Mutations in a nanobody designed against a TerB family protein

The target, a TerB family tellurite resistance protein from Bacteroidales (possibly a single domain of it), has the sequence: MDALVKSQFLCLYCMVLADGIIDALEMEKLYKIGTEQYGLTQAEITSAVRDAGTSFIFPESLPDKIRLLMNLAEIALADNDIDPTEKALMRKYIIKMGFLESNADGISDFIFSAVQNHLTLEQVLNSISNN

The starting binder, a 116-residue nanobody, has the sequence: EVQLVESGGGLVQAGGSLRLSCAASGSISDPLLVGWYRQAPGKQRVVVASIRFNGIIAYSNSVKGRFTISRDNAKNTVYLQMNSLKPEDTAVYYCWLFYDVSSNYWGQGTQVTVSS

Predicted complex (target, then binder):
Amino acid sequence: MDALVKSQFLCLYCMVLADGIIDALEMEKLYKIGTEQYGLTQAEITSAVRDAGTSFIFPESLPDKIRLLMNLAEIALADNDIDPTEKALMRKYIIKMGFLESNADGISDFIFSAVQNHLTLEQVLNSISNN
Amino acid sequence: EVQLVESGGGLVQAGGSLRLSCAASGSISDPLLVGWYRQAPGKQRVVVASIRFNGIIAYSNSVKGRFTISRDNAKNTVYLQMNSLKPEDTAVYYCWLFYDVSSNYWGQGTQVTVSS
């Protein structure tokens, strides 16, 4: 498994763990994203979860950053409720990705809204480019 | 495949205790996650307590300090000790055994009713 792919996937798993308790719907979404967006097998996902050590490598490109943030939001919204711990973790990741801290809450709110309204990555990227 | 059967539910007055059991039809060998969920009338099924493969136990905020999850690998059984029960704990309780997205199993549920 590519180290960048593993690191991004483990960021998603940390969102599953954010409130300390694992929800079945969050696990279902984690596996779906891992297989569909990261090309991982179910065995690779299960192994990564069991072997979760935590040196994170974040994407460099804006599209890849936005994709990761949208996937994080999708996991957090799996039970239709955003836990304060999940929101705090989202903010932390936005800052770690190199966005300005002063923009972090606005970026977070925008990403959660985009996922709630079922926007695609391309729709979100087009919105950012025009605004 | 694995079948899960919950037992130990029933009617209890507020402040009382119940112990739920979830018996597996075969060996519970190294699941990624074992947990208890509950579904109150008209509501979504929500997680109550879980044990991860590495032994880490977690509880929802609504049950912390009152409920205790445990497992007995020799008996292939998972337990939920429920103390200081409240009317809002009234629900059907399900156990869940998770190996991966294609190999995860739910019990049929056991009713817990807490009268005020």

Residues are numbered sequentially along each chain, not by an antibody scheme. The site comprises a target loop, Gly20 to Asp23, and helical residues including Tyr13, Leu17, Met27, Tyr31, Gln42, Val49 and Arg50. Initially, the binder's CDR1 and CDR2 reach Val49, Arg50 and the loop, its framework also meets the loop, and its CDR3 lies against Tyr31 and Gln42.

All structures and outcomes here are model predictions, untested by experiment. Every mutation is in the binder, and each mutant is built on and compared with the reference, the best design up to that point.

The double mutant Leu32Phe, Val101Pro scores above the starting design and becomes the reference. In CDR1, Leu32 touches the target's Val49 and Arg50; the larger phenylalanine keeps both and reaches Tyr13, Ile22 and Met27, suggesting that it fills a hydrophobic patch more fully. In CDR3, proline meets the target's Tyr31 and Gln42 as valine does, and the adjacent Asp100 gains a hydrogen bond to Gln42. The binder's Arg52 and Phe53 lose contact with Leu17 and Val49, respectively. This mutant cannot apportion the gain between its mutations.

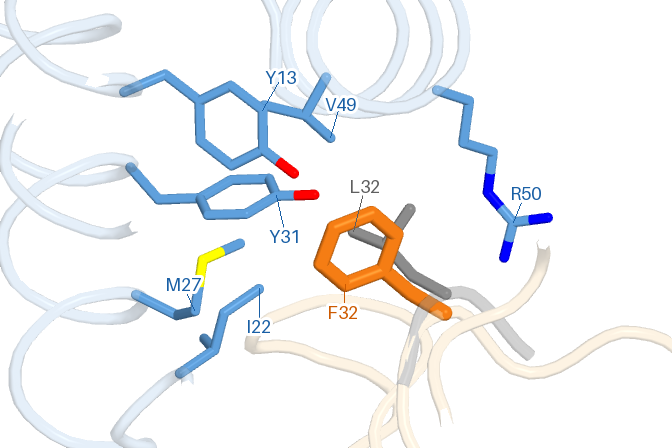
Leu32Phe, with the old side chain in gray, the new one in orange, and target residues including Tyr13, Met27 and Val49 in blue. Here and below, any dashes link polar atoms that lie close in one sampled model; the description keeps to bonds found in a majority of the models.

Pro101Gln scores far below the reference. Proline rests against the target's Tyr31 and Gln42, whereas the glutamine mutant has no reliable pose in which to trace contacts. Proline restricts the backbone, so replacing it may loosen CDR3.

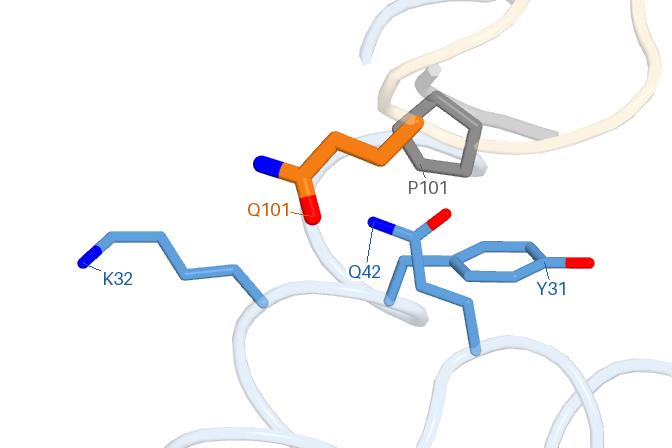
Pro101Gln beside the target's Tyr31, Lys32 and Gln42.

Arg52Asp, in CDR2, is computed to be favorable and is carried forward. Arginine lies against the target's Ile22, while the shorter aspartate touches Tyr13 and hydrogen bonds to it, plausibly as an acceptor for the tyrosine hydroxyl. The binder's Phe53 also gains Tyr13, Leu33 gains Met27, and Phe32 exchanges Ile22 for Thr46. These changes appear to outweigh the loss of the Ala58 contact with Ile21 and the Asp100 hydrogen bond to Gln42.

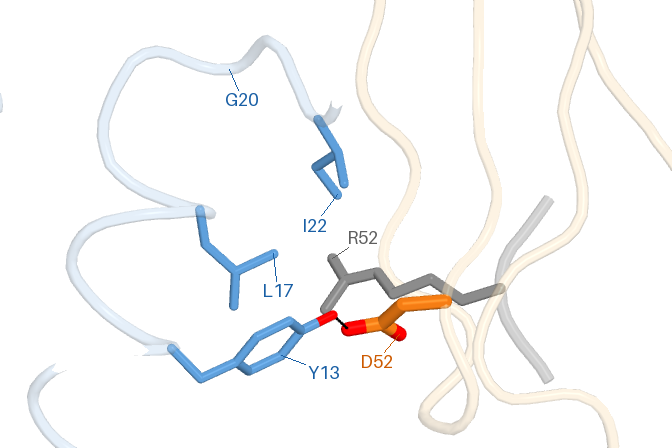
Arg52Asp with the target's Tyr13, Leu17, Gly20 and Ile22.

Ala58Leu, also in CDR2, is computed to be strongly unfavorable. Alanine sits against Gly20 of the target loop, and with leucine the binder cannot be placed with confidence. The close approach to the target backbone probably leaves too little room for a larger side chain.

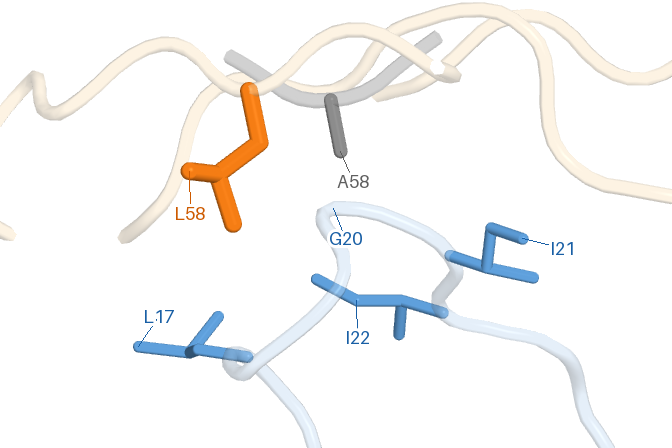
Ala58Leu next to the target's Gly20, Ile21 and Ile22.

Asp52Ile scores far below the reference. Isoleucine touches the target's Ile22, but its hydrocarbon side chain cannot hydrogen bond to Tyr13. The binder's Phe32 loses Thr46, Leu33 loses Met27, and the framework residue Tyr37 shifts its hydrogen bond from the backbone of Ala24 to that of Ile22. The new hydrophobic contacts, including Ala58 with Ile21, seem a poor exchange.

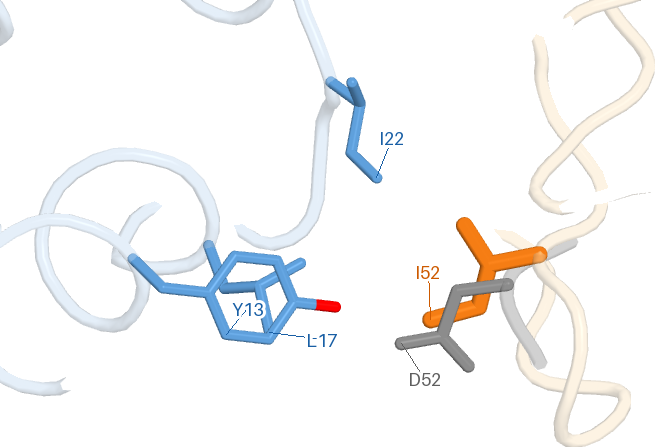
Asp52Ile with the target's Tyr13, Leu17 and Ile22.

Together, Tyr59His and Asn104Gln score above the reference, and both are retained. In CDR2, Tyr59 makes a backbone-to-backbone hydrogen bond with the target's Gly20, whereas histidine only grazes Gly20 and Ile21. In CDR3, Asn104 has no persistent partner, but glutamine, one methylene longer, hydrogen bonds to the target's Glu28. The binder's Pro101 also gains Glu28, and Asp52 packs less against Tyr13 while keeping its hydrogen bond. The bond to Glu28 is a plausible source of the gain, although neither mutation is examined alone.

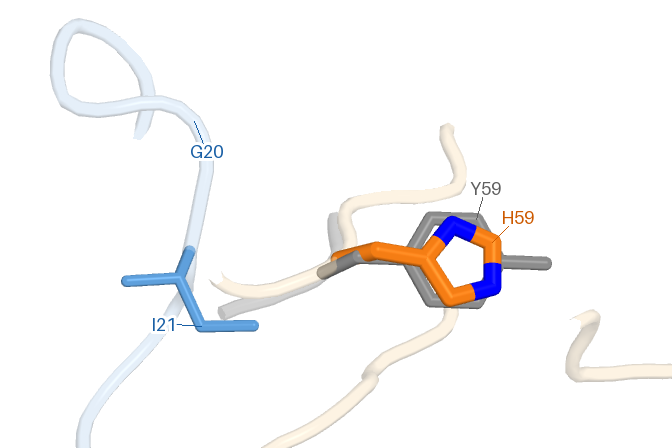
Tyr59His beside the target's Gly20 and Ile21.

Phe32Val is computed to be highly unfavorable. In this reference, phenylalanine spans the target's Tyr13, Met27, Thr46 and Val49; valine reaches only Thr46. The binder's Asp30 also loses its salt bridge to Arg50, and Phe53 loses Tyr13 and Val49. The large ring thus appears both to fill the patch and to support the residues around it.

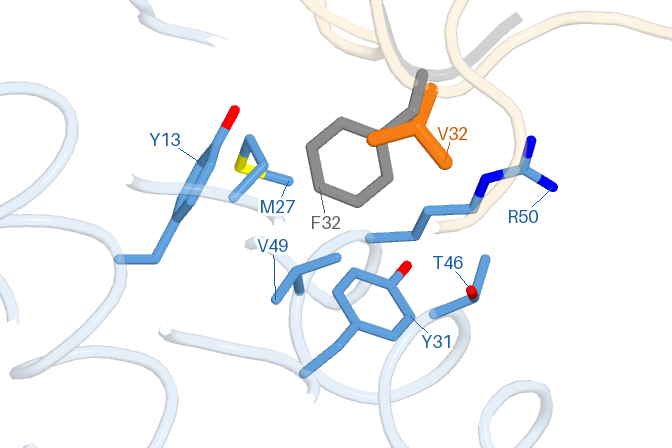
Phe32Val among the target's Tyr13, Met27, Thr46 and Val49.

The combination of Ser50Phe and Pro101Asp scores far below the reference. No dependable pose is obtained. The binder's Ser50, in CDR2, only brushes the target's Ile21 and Ile22, and a phenyl ring there might crowd the loop. Aspartate at 101 gives up the proline ring and could bring a negative charge near the target's Glu28. Either mutation, or both, may be responsible.

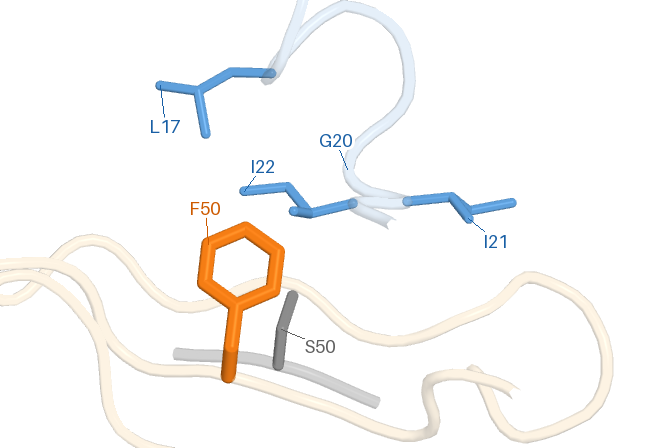
Ser50Phe with the target's Leu17, Gly20, Ile21 and Ile22.

Asp52Trp with His59Leu is also computed to be strongly unfavorable. The position of the binder becomes uncertain. Tryptophan replaces the small carboxylate that bonds to the target's Tyr13 with a bulky ring system, while leucine replaces a histidine in only marginal contact with Gly20 and Ile21. Position 52 is the likelier cause given the isoleucine result, but the effects are not separated.

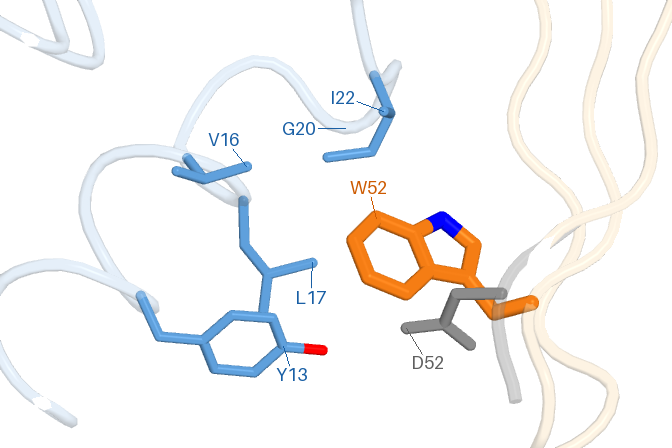
Asp52Trp with the target's Tyr13, Val16, Leu17 and Ile22.

Pro101Val, which restores the starting residue, scores far below the reference. Both side chains touch the target's Glu28, Tyr31 and Gln42, so local contacts do not explain the difference, although the binder's Asp52 loses its hydrogen bond to Tyr13. Taken with the glutamine and aspartate mutants, this suggests that proline matters for the shape it imposes on CDR3.

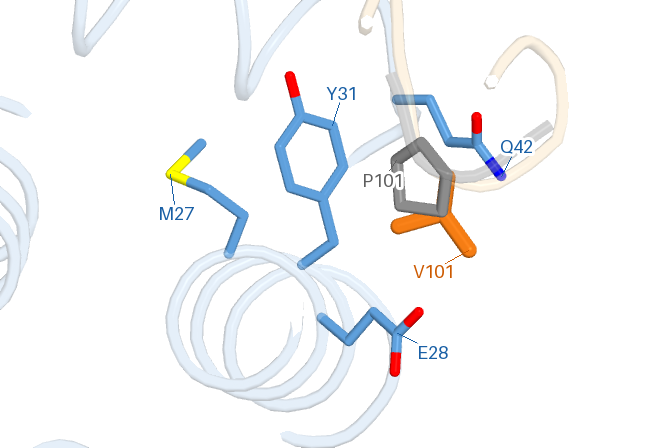
Pro101Val against the target's Met27, Glu28, Tyr31 and Gln42.

The mutant carrying Phe53Leu and Ser102Tyr falls far below the reference. It yields no trustworthy pose. In CDR2, Phe53 lies on the target's Tyr13, Val49 and Arg50, and leucine is hydrophobic but lacks its flat aromatic face. In CDR3, Ser102 hydrogen bonds to the target's Gln42, and tyrosine would put the hydroxyl much farther from the backbone. Either change could disrupt the fit.

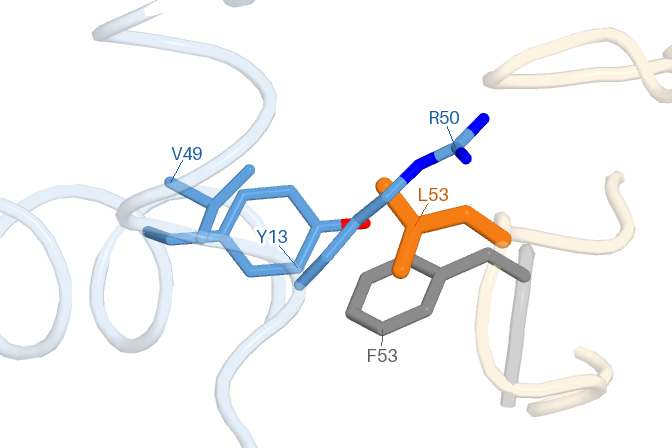
Phe53Leu with the target's Tyr13, Val49 and Arg50.

Phe53Asn on its own is computed to be highly unfavorable. The complex is again poorly defined. A small polar amide is presumably unable to cover the surface that phenylalanine occupies on the target's Tyr13, Val49 and Arg50.

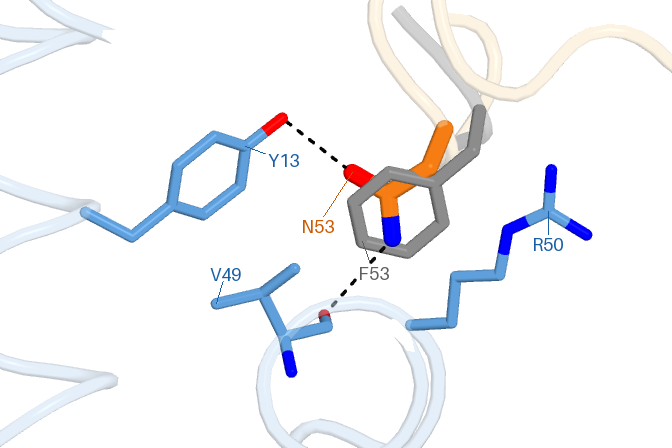
Phe53Asn beside the target's Tyr13, Val49 and Arg50.

Phe53Val likewise scores far below the reference. Valine is nonpolar, yet it too leaves the binder without a reliable placement. Hydrophobicity alone therefore seems insufficient, and bridging the target's Tyr13, Val49 and Arg50 probably takes the reach and shape of a ring.

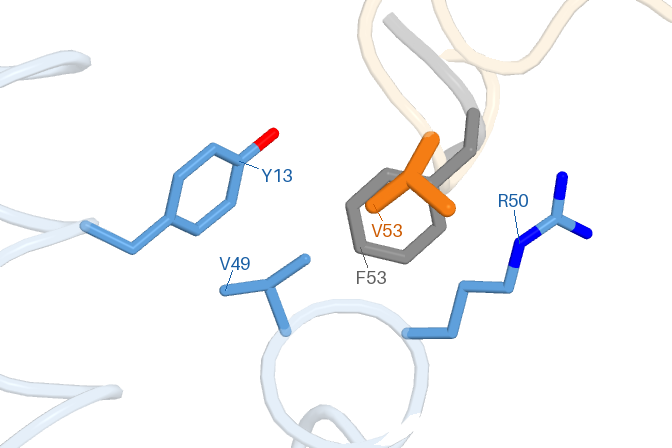
Phe53Val facing the target's Tyr13, Val49 and Arg50.

Ala58Gly scores above the reference and replaces it. Alanine here touches the target's Gly20 and Ile21, whereas glycine barely meets them, so added contact does not account for the gain. Removing the methyl group may relieve crowding or let the CDR2 backbone adjust to the loop, consistent with the penalty for leucine at this position.

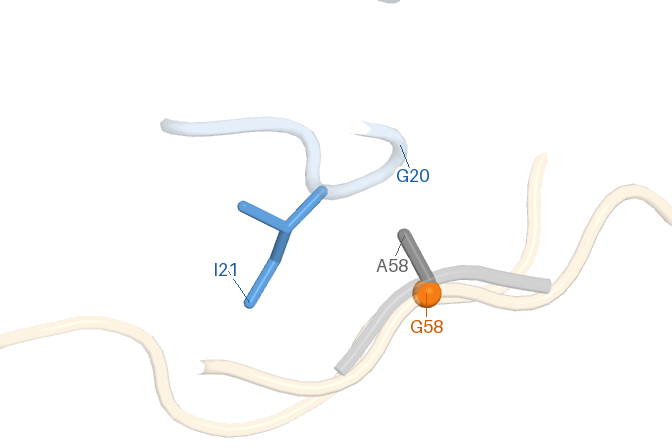
Ala58Gly next to the target's Gly20 and Ile21.

Asp52Ile, now in the background containing Gly58, is again computed to be strongly unfavorable. As before, the hydrogen bond to the target's Tyr13 gives way to contact with Ile22. This time the binder's Phe53 also loses Tyr13 and Val49, and Ile56 loses Leu17, suggesting that aspartate helps seat the rest of CDR2.

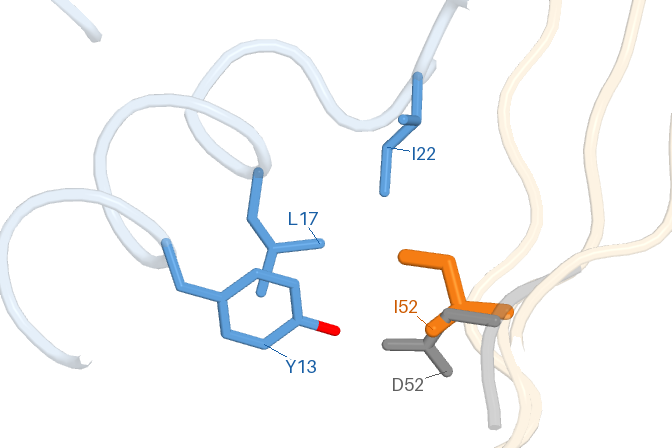
Asp52Ile shown with the target's Tyr13, Leu17 and Ile22.

Leu33Val, in CDR1, is computed to be favorable and is kept. Leucine touches the target's Ile22 and Met27. Valine retains only Ile22, but the binder's Trp96, in CDR3, now reaches Ile22 as well. The shorter side chain may allow the two to fit more closely around that residue.

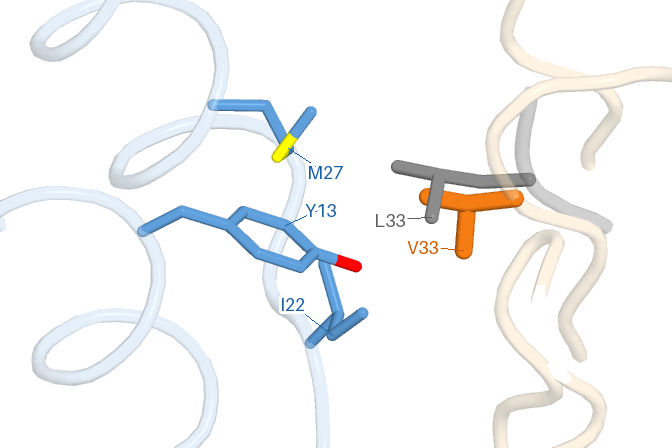
Leu33Val with the target's Tyr13, Ile22 and Met27.

Val33Pro scores far below the reference. Proline still touches the target's Ile22, but the binder's Phe32 loses Tyr13 and Met27, and Asp30 loses its backbone hydrogen bond to Arg50. New contacts, of Pro31 with Arg50 and of Asp52 with Leu17 and Ile22, do not compensate. The backbone restriction that seems useful at 101 probably distorts CDR1 here.

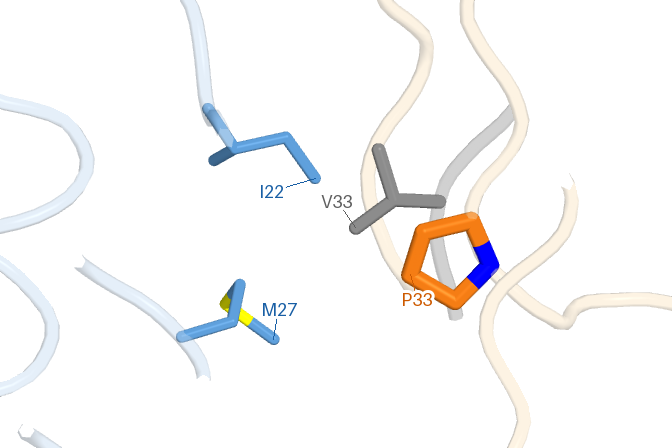
Val33Pro beside the target's Ile22 and Met27.

Pro31Ala combined with Asp52Asn is computed to be highly unfavorable. The contacts offer little explanation: alanine in CDR1 skims the target's Arg50 as proline does, asparagine keeps the hydrogen bond to Tyr13, and the binder's Gly58 gains a backbone hydrogen bond with Gly20. The cost may lie in the lost charge at 52, a more flexible CDR1, or both. Preserving the bond to Tyr13 is evidently no guarantee.

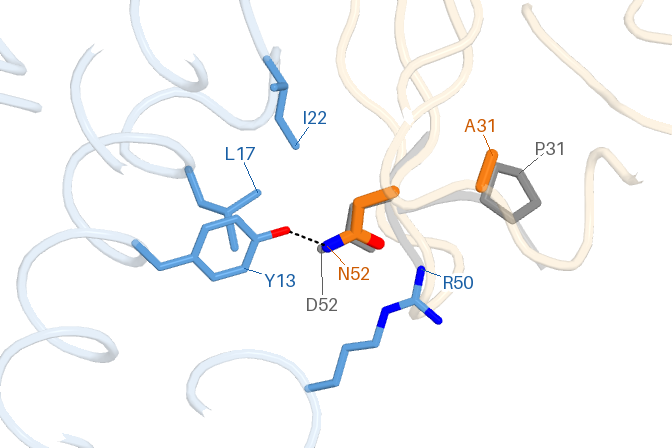
Asp52Asn and Pro31Ala with the target's Tyr13, Leu17, Ile22 and Arg50.

The best design overall carries Leu32Phe, Leu33Val, Arg52Asp, Ala58Gly, Tyr59His, Val101Pro and Asn104Gln. It scores far above the starting design, and its interface is predicted with confidence. Its sequence is: EVQLVESGGGLVQAGGSLRLSCAASGSISDPFVVGWYRQAPGKQRVVVASIDFNGIIGHSNSVKGRFTISRDNAKNTVYLQMNSLKPEDTAVYYCWLFYDPSSQYWGQGTQVTVSS

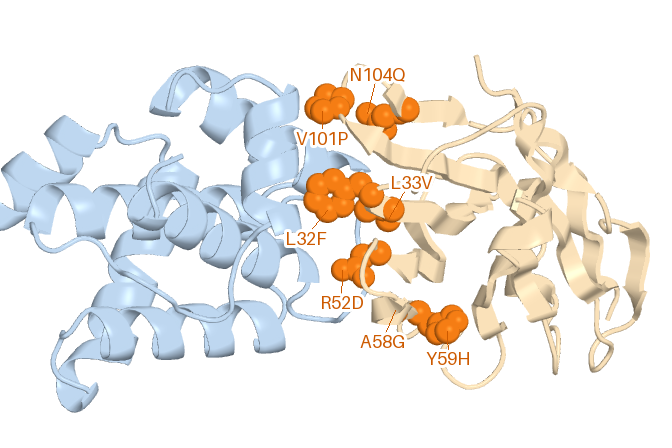
The final complex, with the target in pale blue, the binder in pale orange, and side chains that differ from the start as orange spheres.

Against this target, the predictions favor large aromatic side chains at binder positions 32 and 53, where phenylalanines cover Tyr13, Val49 and Arg50 and the one at 32 extends to Met27, Tyr31 and Thr46. They favor aspartate at 52, hydrogen bonded to Tyr13, and compact residues facing the target loop: valine at 33 and glycine at 58. In CDR3 they favor proline at 101, against Tyr31 and Gln42. The polar Ser102 and Gln104 bond to the target's Gln42 and Glu28, though neither is assessed alone. The binder's Asp30, Tyr37, Val47, Ile56, Trp96, Phe98 and Asp100 also contribute contacts but are never varied.

The predictions disfavor small side chains at 32 or 53, a hydrophobic residue at 52, added bulk at 58, proline at 33, and replacement of proline at 101. Changes at 31, 50 and 102 score poorly only in combination with other mutations, so their individual effects remain uncertain.